# A helical minibinder against a host attachment protein

An arginine projects from a helix of this target, a host attachment protein from Gammaproteobacteria, offering a binder both a charged tip and a long aliphatic stem. A glycine and a proline lie on the preceding turns, and a strand runs nearby.

The target sequence is: MKKTWVVVAEGSRARIFEANSRVKPMTELEDLSHPKSRAKVLDINADNAGKVYDRMGQGIHHMESEVDPKTHEADMFAKEVAEHIEKARATNRFEELVLVGEPKFIGMVRKHLHAPTLKTLVKTVSKNLIRADEETIRKAAIELE

The starting binder, 75 residues long, is: DEEFAKAVADALFDLYMALYNRADEIEDRGGDPRVVRALRELADAVLREQNRVNKLYIRLLREREARERRGGRPR

This is the structural model for those sequences.
Amino acid sequence: MKKTWVVVAEGSRARIFEANSRVKPMTELEDLSHPKSRAKVLDINADNAGKVYDRMGQGIHHMESEVDPKTHEADMFAKEVAEHIEKARATNRFEELVLVGEPKFIGMVRKHLHAPTLKTLVKTVSKNLIRADEETIRKAAIELE
Amino acid sequence: DEEFAKAVADALFDLYMALYNRADEIEDRGGDPRVVRALRELADAVLREQNRVNKLYIRLLREREARERRGGRPR
Repeated sequence: MKKTWVVVAEGSRARIFEANSRVKPMTELEDLSHPKSRAKVLDINADNAGKVYDRMGQGIHHMESEVDPKTHEADMFAKEVAEHIEKARATNRFEELVLVGEPKFIGMVRKHLHAPTLKTLVKTVSKNLIRADEETIRKAAIELE
Repeated sequence: DEEFAKAVADALFDLYMALYNRADEIEDRGGDPRVVRALRELADAVLREQNRVNKLYIRLLREREARERRGGRPR
């Protein structure tokens, strides 16, 4: 079996596993947990009912993009997850990739992946298993057809 | 033939995402939940097909690599 990374992700958390066997337990390498939802970002910026204030003072276009704040927050985390995957692929830390998670979020992660990394993506599983144990994740990601 | 399988798998993934996004848009507007469910079920079916075609792509890619490594002999 080729060295495989199984990335289980949702909009606020990602768990990264390394697998070298279809049946042996995987090693959890990373648990990328984010604070509670971006409701705090909304609370800070939304207190200014007329318009959001960016702490960096950047132009309104960055704060008023056509994307709502929840989608923007999820996209930011998806990019962070994708950057971890890209760095690992570029340094040959895995040969195969499996993505597991909420449909919309997995699509966001995949959009941030470059073609060489997408060539390693052997399977996508549309289930939110972020709270599942290792065995459940392994069976869904590696043993299921 | 592997490039064809990859192109189909990529198109199926794009379709899966489009269907899911459309279902979300309808749901956000208070649309008919039967339509939302139907679109999500279709998206799931498309993803299953995407995985099947992608498996074919990976198999063909590995067969080509084996031939190139050993003059066409399997590993």

All structures and binding outcomes here are computed, and none has been measured at the bench.

The binder's first helix faces target P103, G107 and R110. Its second follows the target segment from L121 to S126 and reaches target E96. Each trial mutates the best binder so far, the incumbent, and is judged against it.

## The two contact helices

Trial 1, R62W, is predicted to impair binding. Binder R62, late in the second helix, rests against target K2 and E96 and forms a salt bridge with the glutamate. Tryptophan offers bulk without the positive charge, which may be why the variant cannot be placed reliably on the target.

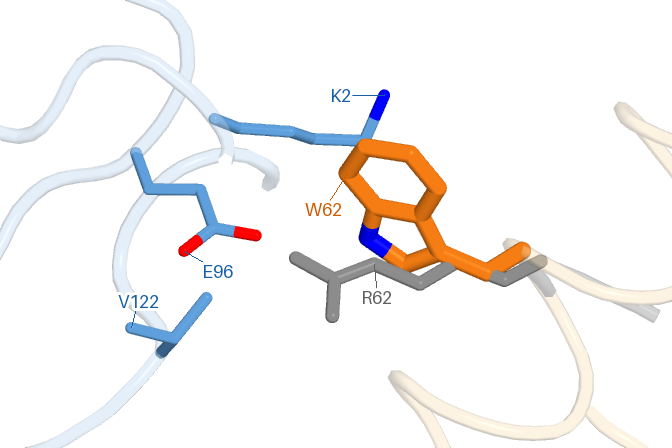
R62W is overlaid on the earlier pose, with the old side chain gray, the new one orange, and target K2, E96 and V122 blue. Throughout, dashed lines are the polar contacts of just the one model drawn; the text counts only contacts that most of the models share.

In trial 2, F13D is predicted to be damaging. Binder F13, on the first helix, lies over target G107 and R110, where the glycine leaves room for a ring. Aspartate could in principle pair with the arginine, but no convincing complex emerges, suggesting that covering this patch matters more than matching its charge.

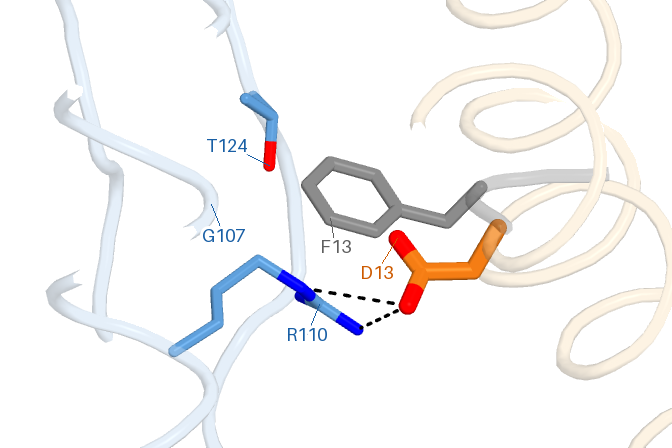
F13D is shown with target G107, R110 and T124.

Trial 3 combines N51E + N54Q and is predicted to impair binding. Both binder asparagines hydrogen-bond to target backbone, N51 at T124 and N54 at L121, and N51 also leans on target K123. Longer side chains could overshoot these partners, although the variant's placement is uncertain and neither mutation can be blamed alone.

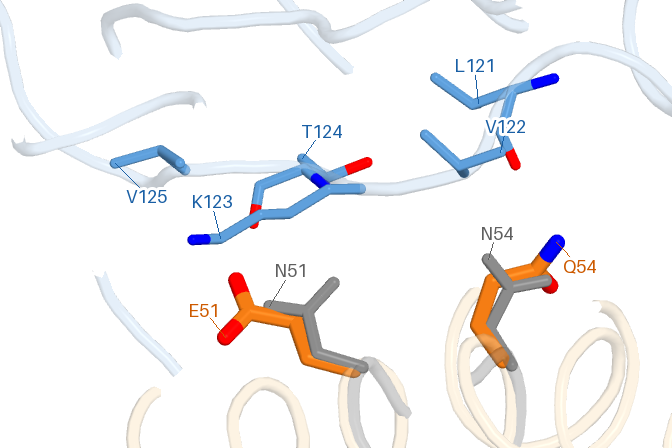
N51E + N54Q is overlaid on the earlier pose beside target L121 through V125.

R62Y, in trial 4, is predicted to be damaging. Tyrosine can donate a hydrogen bond, but it cannot reproduce the arginine's salt bridge to target E96. As with tryptophan, no dependable binding mode appears.

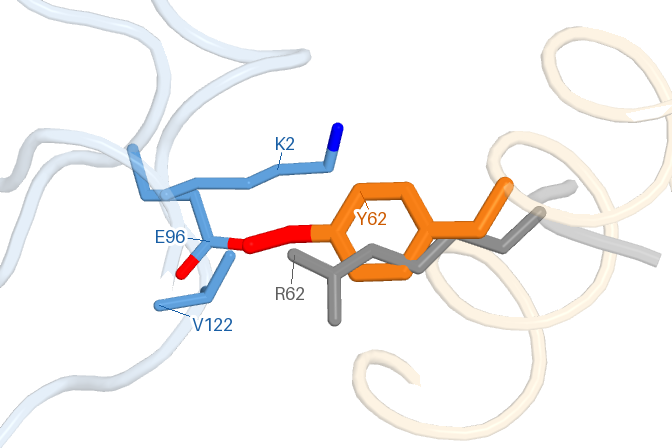
R62Y is shown with target K2, E96 and V122.

For trial 5, Q50V, the prediction is impaired binding. Binder Q50, on the second helix, only grazes target R110, and the variant has no well-defined pose, so the contacts do not explain the loss. The starting design remains the incumbent.

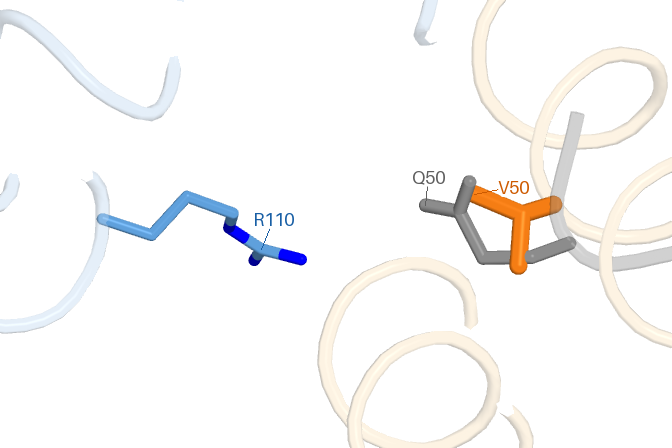
Q50V appears beside target R110.

## The face of the target helix

Trial 6, F13W, is predicted to improve binding greatly, and the variant becomes the incumbent. Where phenylalanine meets target G107 and R110, tryptophan meets R110 and T124. The larger ring thus spans the target's helix and strand, a plausible source of the gain. Elsewhere, binder K55 picks up a salt bridge with target E145.

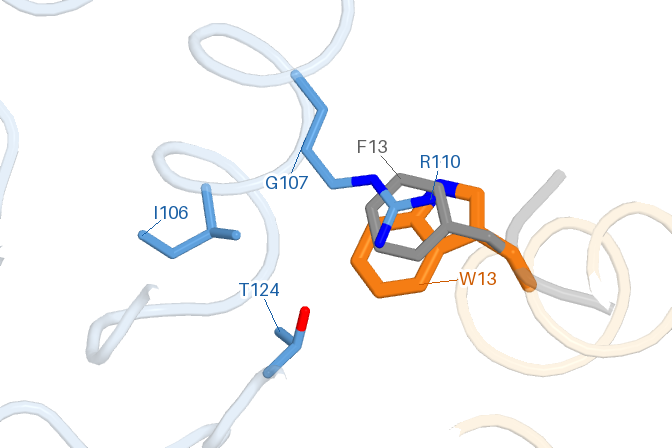
F13W is shown among target I106, G107, R110 and T124.

In trial 7, Y20A is predicted to be advantageous and is carried forward. This first-helix position touches target P103 whether it holds tyrosine or alanine, and binder I58 now regains its starting contact with target V122. A methyl group seems sufficient against the proline, and removing the ring may let the helices settle better.

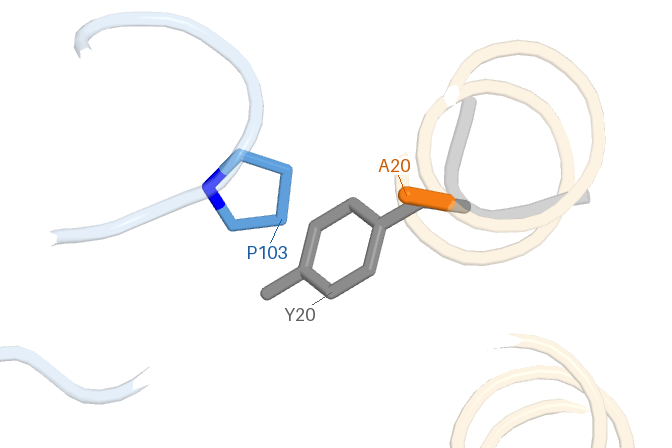
Y20A appears beside target P103.

M17F, in trial 8, is predicted to be severely damaging. Binder M17 lies across target P103 and G107, whereas phenylalanine contacts K104 and G107, giving up the proline. A flexible methionine probably follows this helical surface better than a rigid ring can.

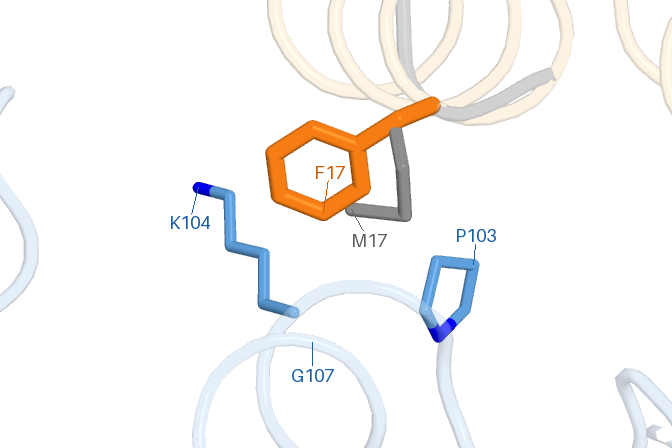
M17F is shown with target P103, K104 and G107, the old binder overlaid on the new pose.

## The polar contacts and flanks

Trial 9 applies R62Y to the current incumbent and is predicted to impair binding sharply. Here binder R62 bridges to target E96 and hydrogen-bonds to the backbone of target E95, despite lying against the like-charged target K2. Tyrosine makes no lasting contact with the target. Its poor showing in both backgrounds suggests that the arginine's charge and reach matter.

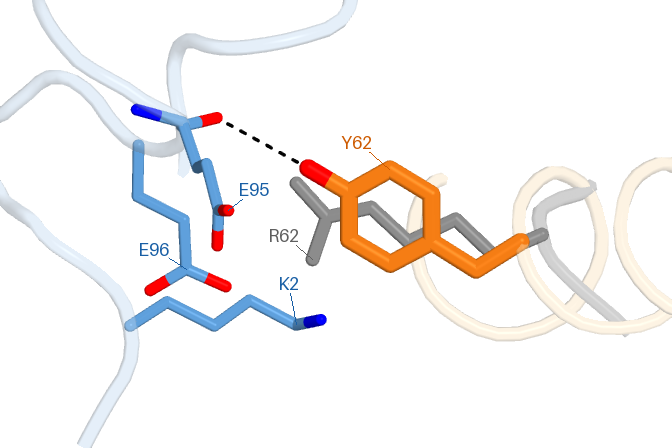
R62Y is shown with target K2, E95 and E96.

In trial 10, D10N is predicted to be very damaging. Binder D10, on the first helix, forms a salt bridge with target R110 in the starting design but only brushes it in the incumbent. Even so, the neutral amide leaves the binder without a settled pose. Longer-range attraction may contribute, since so faint a contact hardly accounts for the loss.

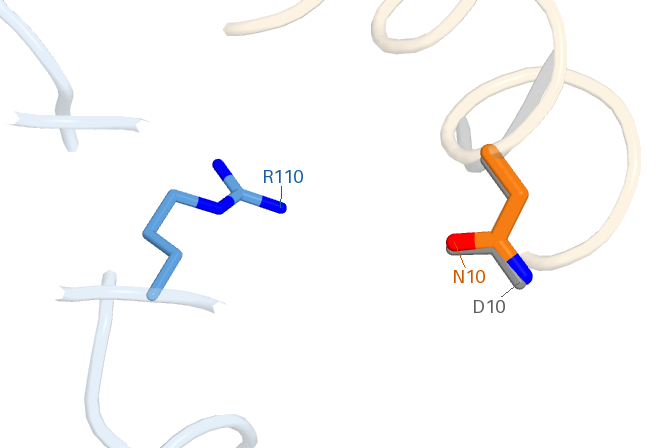
D10N appears beside target R110.

Trial 11 pairs A20W + N54W, and binding is predicted to be greatly impaired. One indole replaces the methyl against target P103, and the other replaces the amide bonded to the backbone of target L121. No trustworthy complex results. Crowding at either site or loss of the hydrogen bond could be responsible.

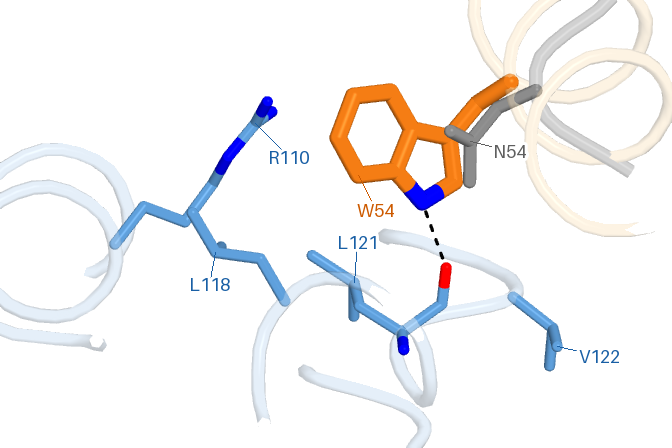
N54W is shown with target R110, L118, L121 and V122.

Trial 12 pairs K55R + L61Y, which is predicted to be advantageous, so both second-helix mutations are kept. Binder position 55 trades its salt bridge with target E145 for contact with target V122, while tyrosine at 61 lies against target K119, as leucine does. Either larger side chain might cover more surface, but their contributions cannot be separated.

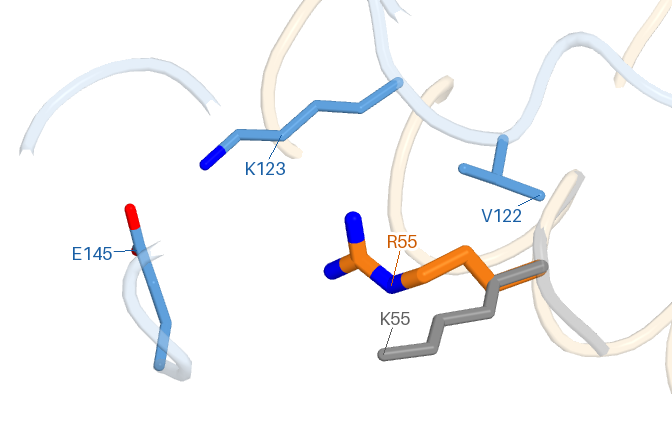
K55R is shown with target V122, K123 and E145.

## The target strand and adjoining loop

N51D, in trial 13, is predicted to impair binding severely. Binder N51 sits against target K123 and bonds to the T124 backbone, while the variant cannot be positioned with confidence. Aspartate has nearly the same shape but is charged and lacks the amide's hydrogen-bond donor, so donation to the strand is probably important.

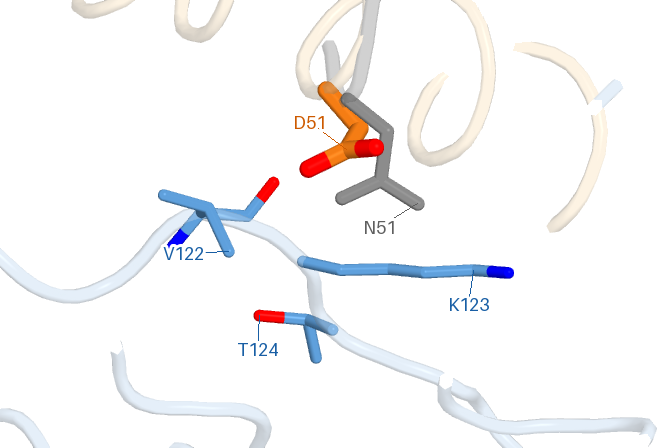
N51D is overlaid on the earlier pose beside target V122, K123 and T124.

In trial 14, Y16F is predicted to improve binding and joins the incumbent. The first-helix ring still contacts target P103 and S126, but its hydrogen bond to S126 goes with the hydroxyl. Binder D44 now bonds to that serine instead, so the mutation may free it for a better partner while preserving the ring's fit.

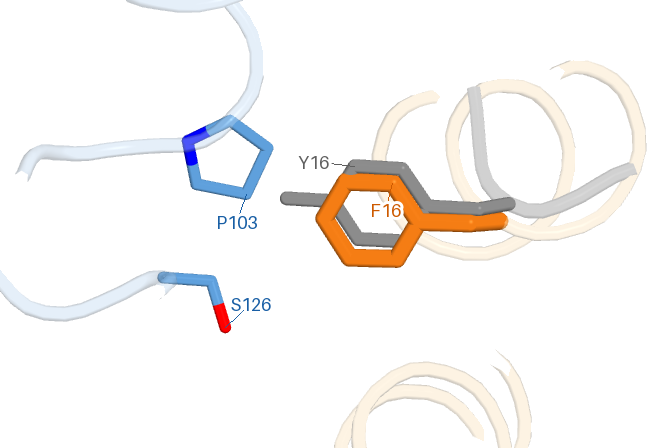
Y16F is shown with target P103 and S126.

Trial 15, F16I + L47F, is predicted to be highly damaging. Binder F16 covers target P103 and S126, and binder L47 lies along target T124, V125 and S126. Exchanging aromatic and aliphatic shapes leaves no clear docking arrangement. Hydrophobicity alone appears insufficient here, though either mutation could carry the penalty.

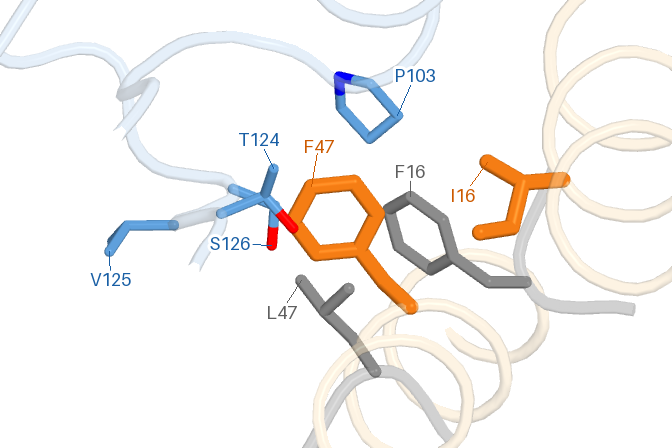
F16I + L47F is shown with target P103, T124, V125 and S126.

With N51I, trial 16 is predicted to impair binding greatly. Isoleucine might rest against the stem of target K123, but its side chain cannot hydrogen-bond to the T124 backbone, and the pose becomes uncertain. Glutamate, aspartate and isoleucine all lack asparagine's donor, which fits every result at this position.

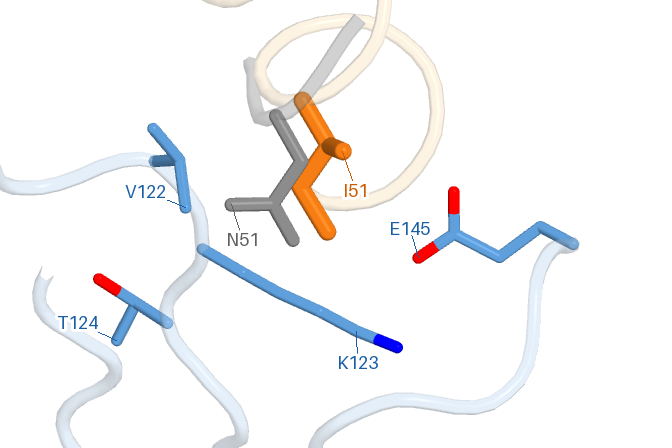
N51I is overlaid on the earlier pose beside target V122, K123, T124 and E145.

## The interface as a whole

The best design comes from trial 14 and carries F13W + Y16F + Y20A + K55R + L61Y. It is predicted to bind far better than the start, with a confidently modelled interface.

Its sequence is: DEEFAKAVADALWDLFMALANRADEIEDRGGDPRVVRALRELADAVLREQNRVNRLYIRLYREREARERRGGRPR

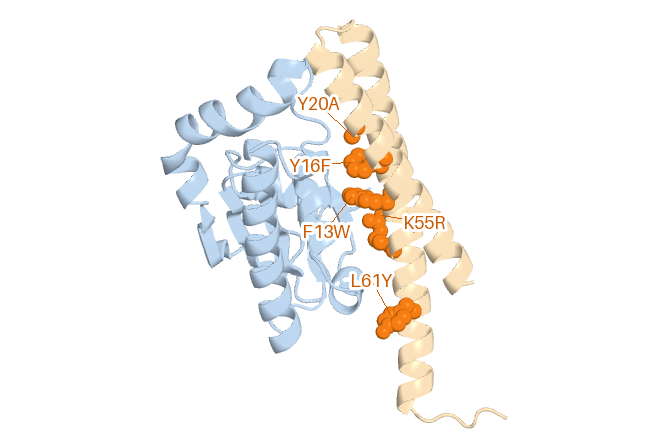
The final complex shows the target in pale blue and the binder in pale orange, with side chains that differ from the start as orange spheres.

On the binder's first helix, the predictions favor carefully sized nonpolar side chains: tryptophan at 13 across target R110 and T124, then phenylalanine at 16, methionine at 17 and alanine at 20 around target P103. They also favor retaining binder D10 and, on the second helix, Q50, although neither makes much contact.

Along the second helix, the favored design lays L47 on the target strand, bonds D44 to target S126, and reaches the target backbone through the short amides of N51 and N54. Binder I58 and Y61 cover target K119. In the final model, binder R55 bonds to the backbone of target V122 and pairs with target E145, while binder R62 pairs with target E96.

The predictions argue against aromatics at binder positions 17 and 62, aspartate at 13, and losing the amide at 51. They also disfavor tryptophans at 20 and 54 together, and isoleucine at 16 combined with phenylalanine at 47.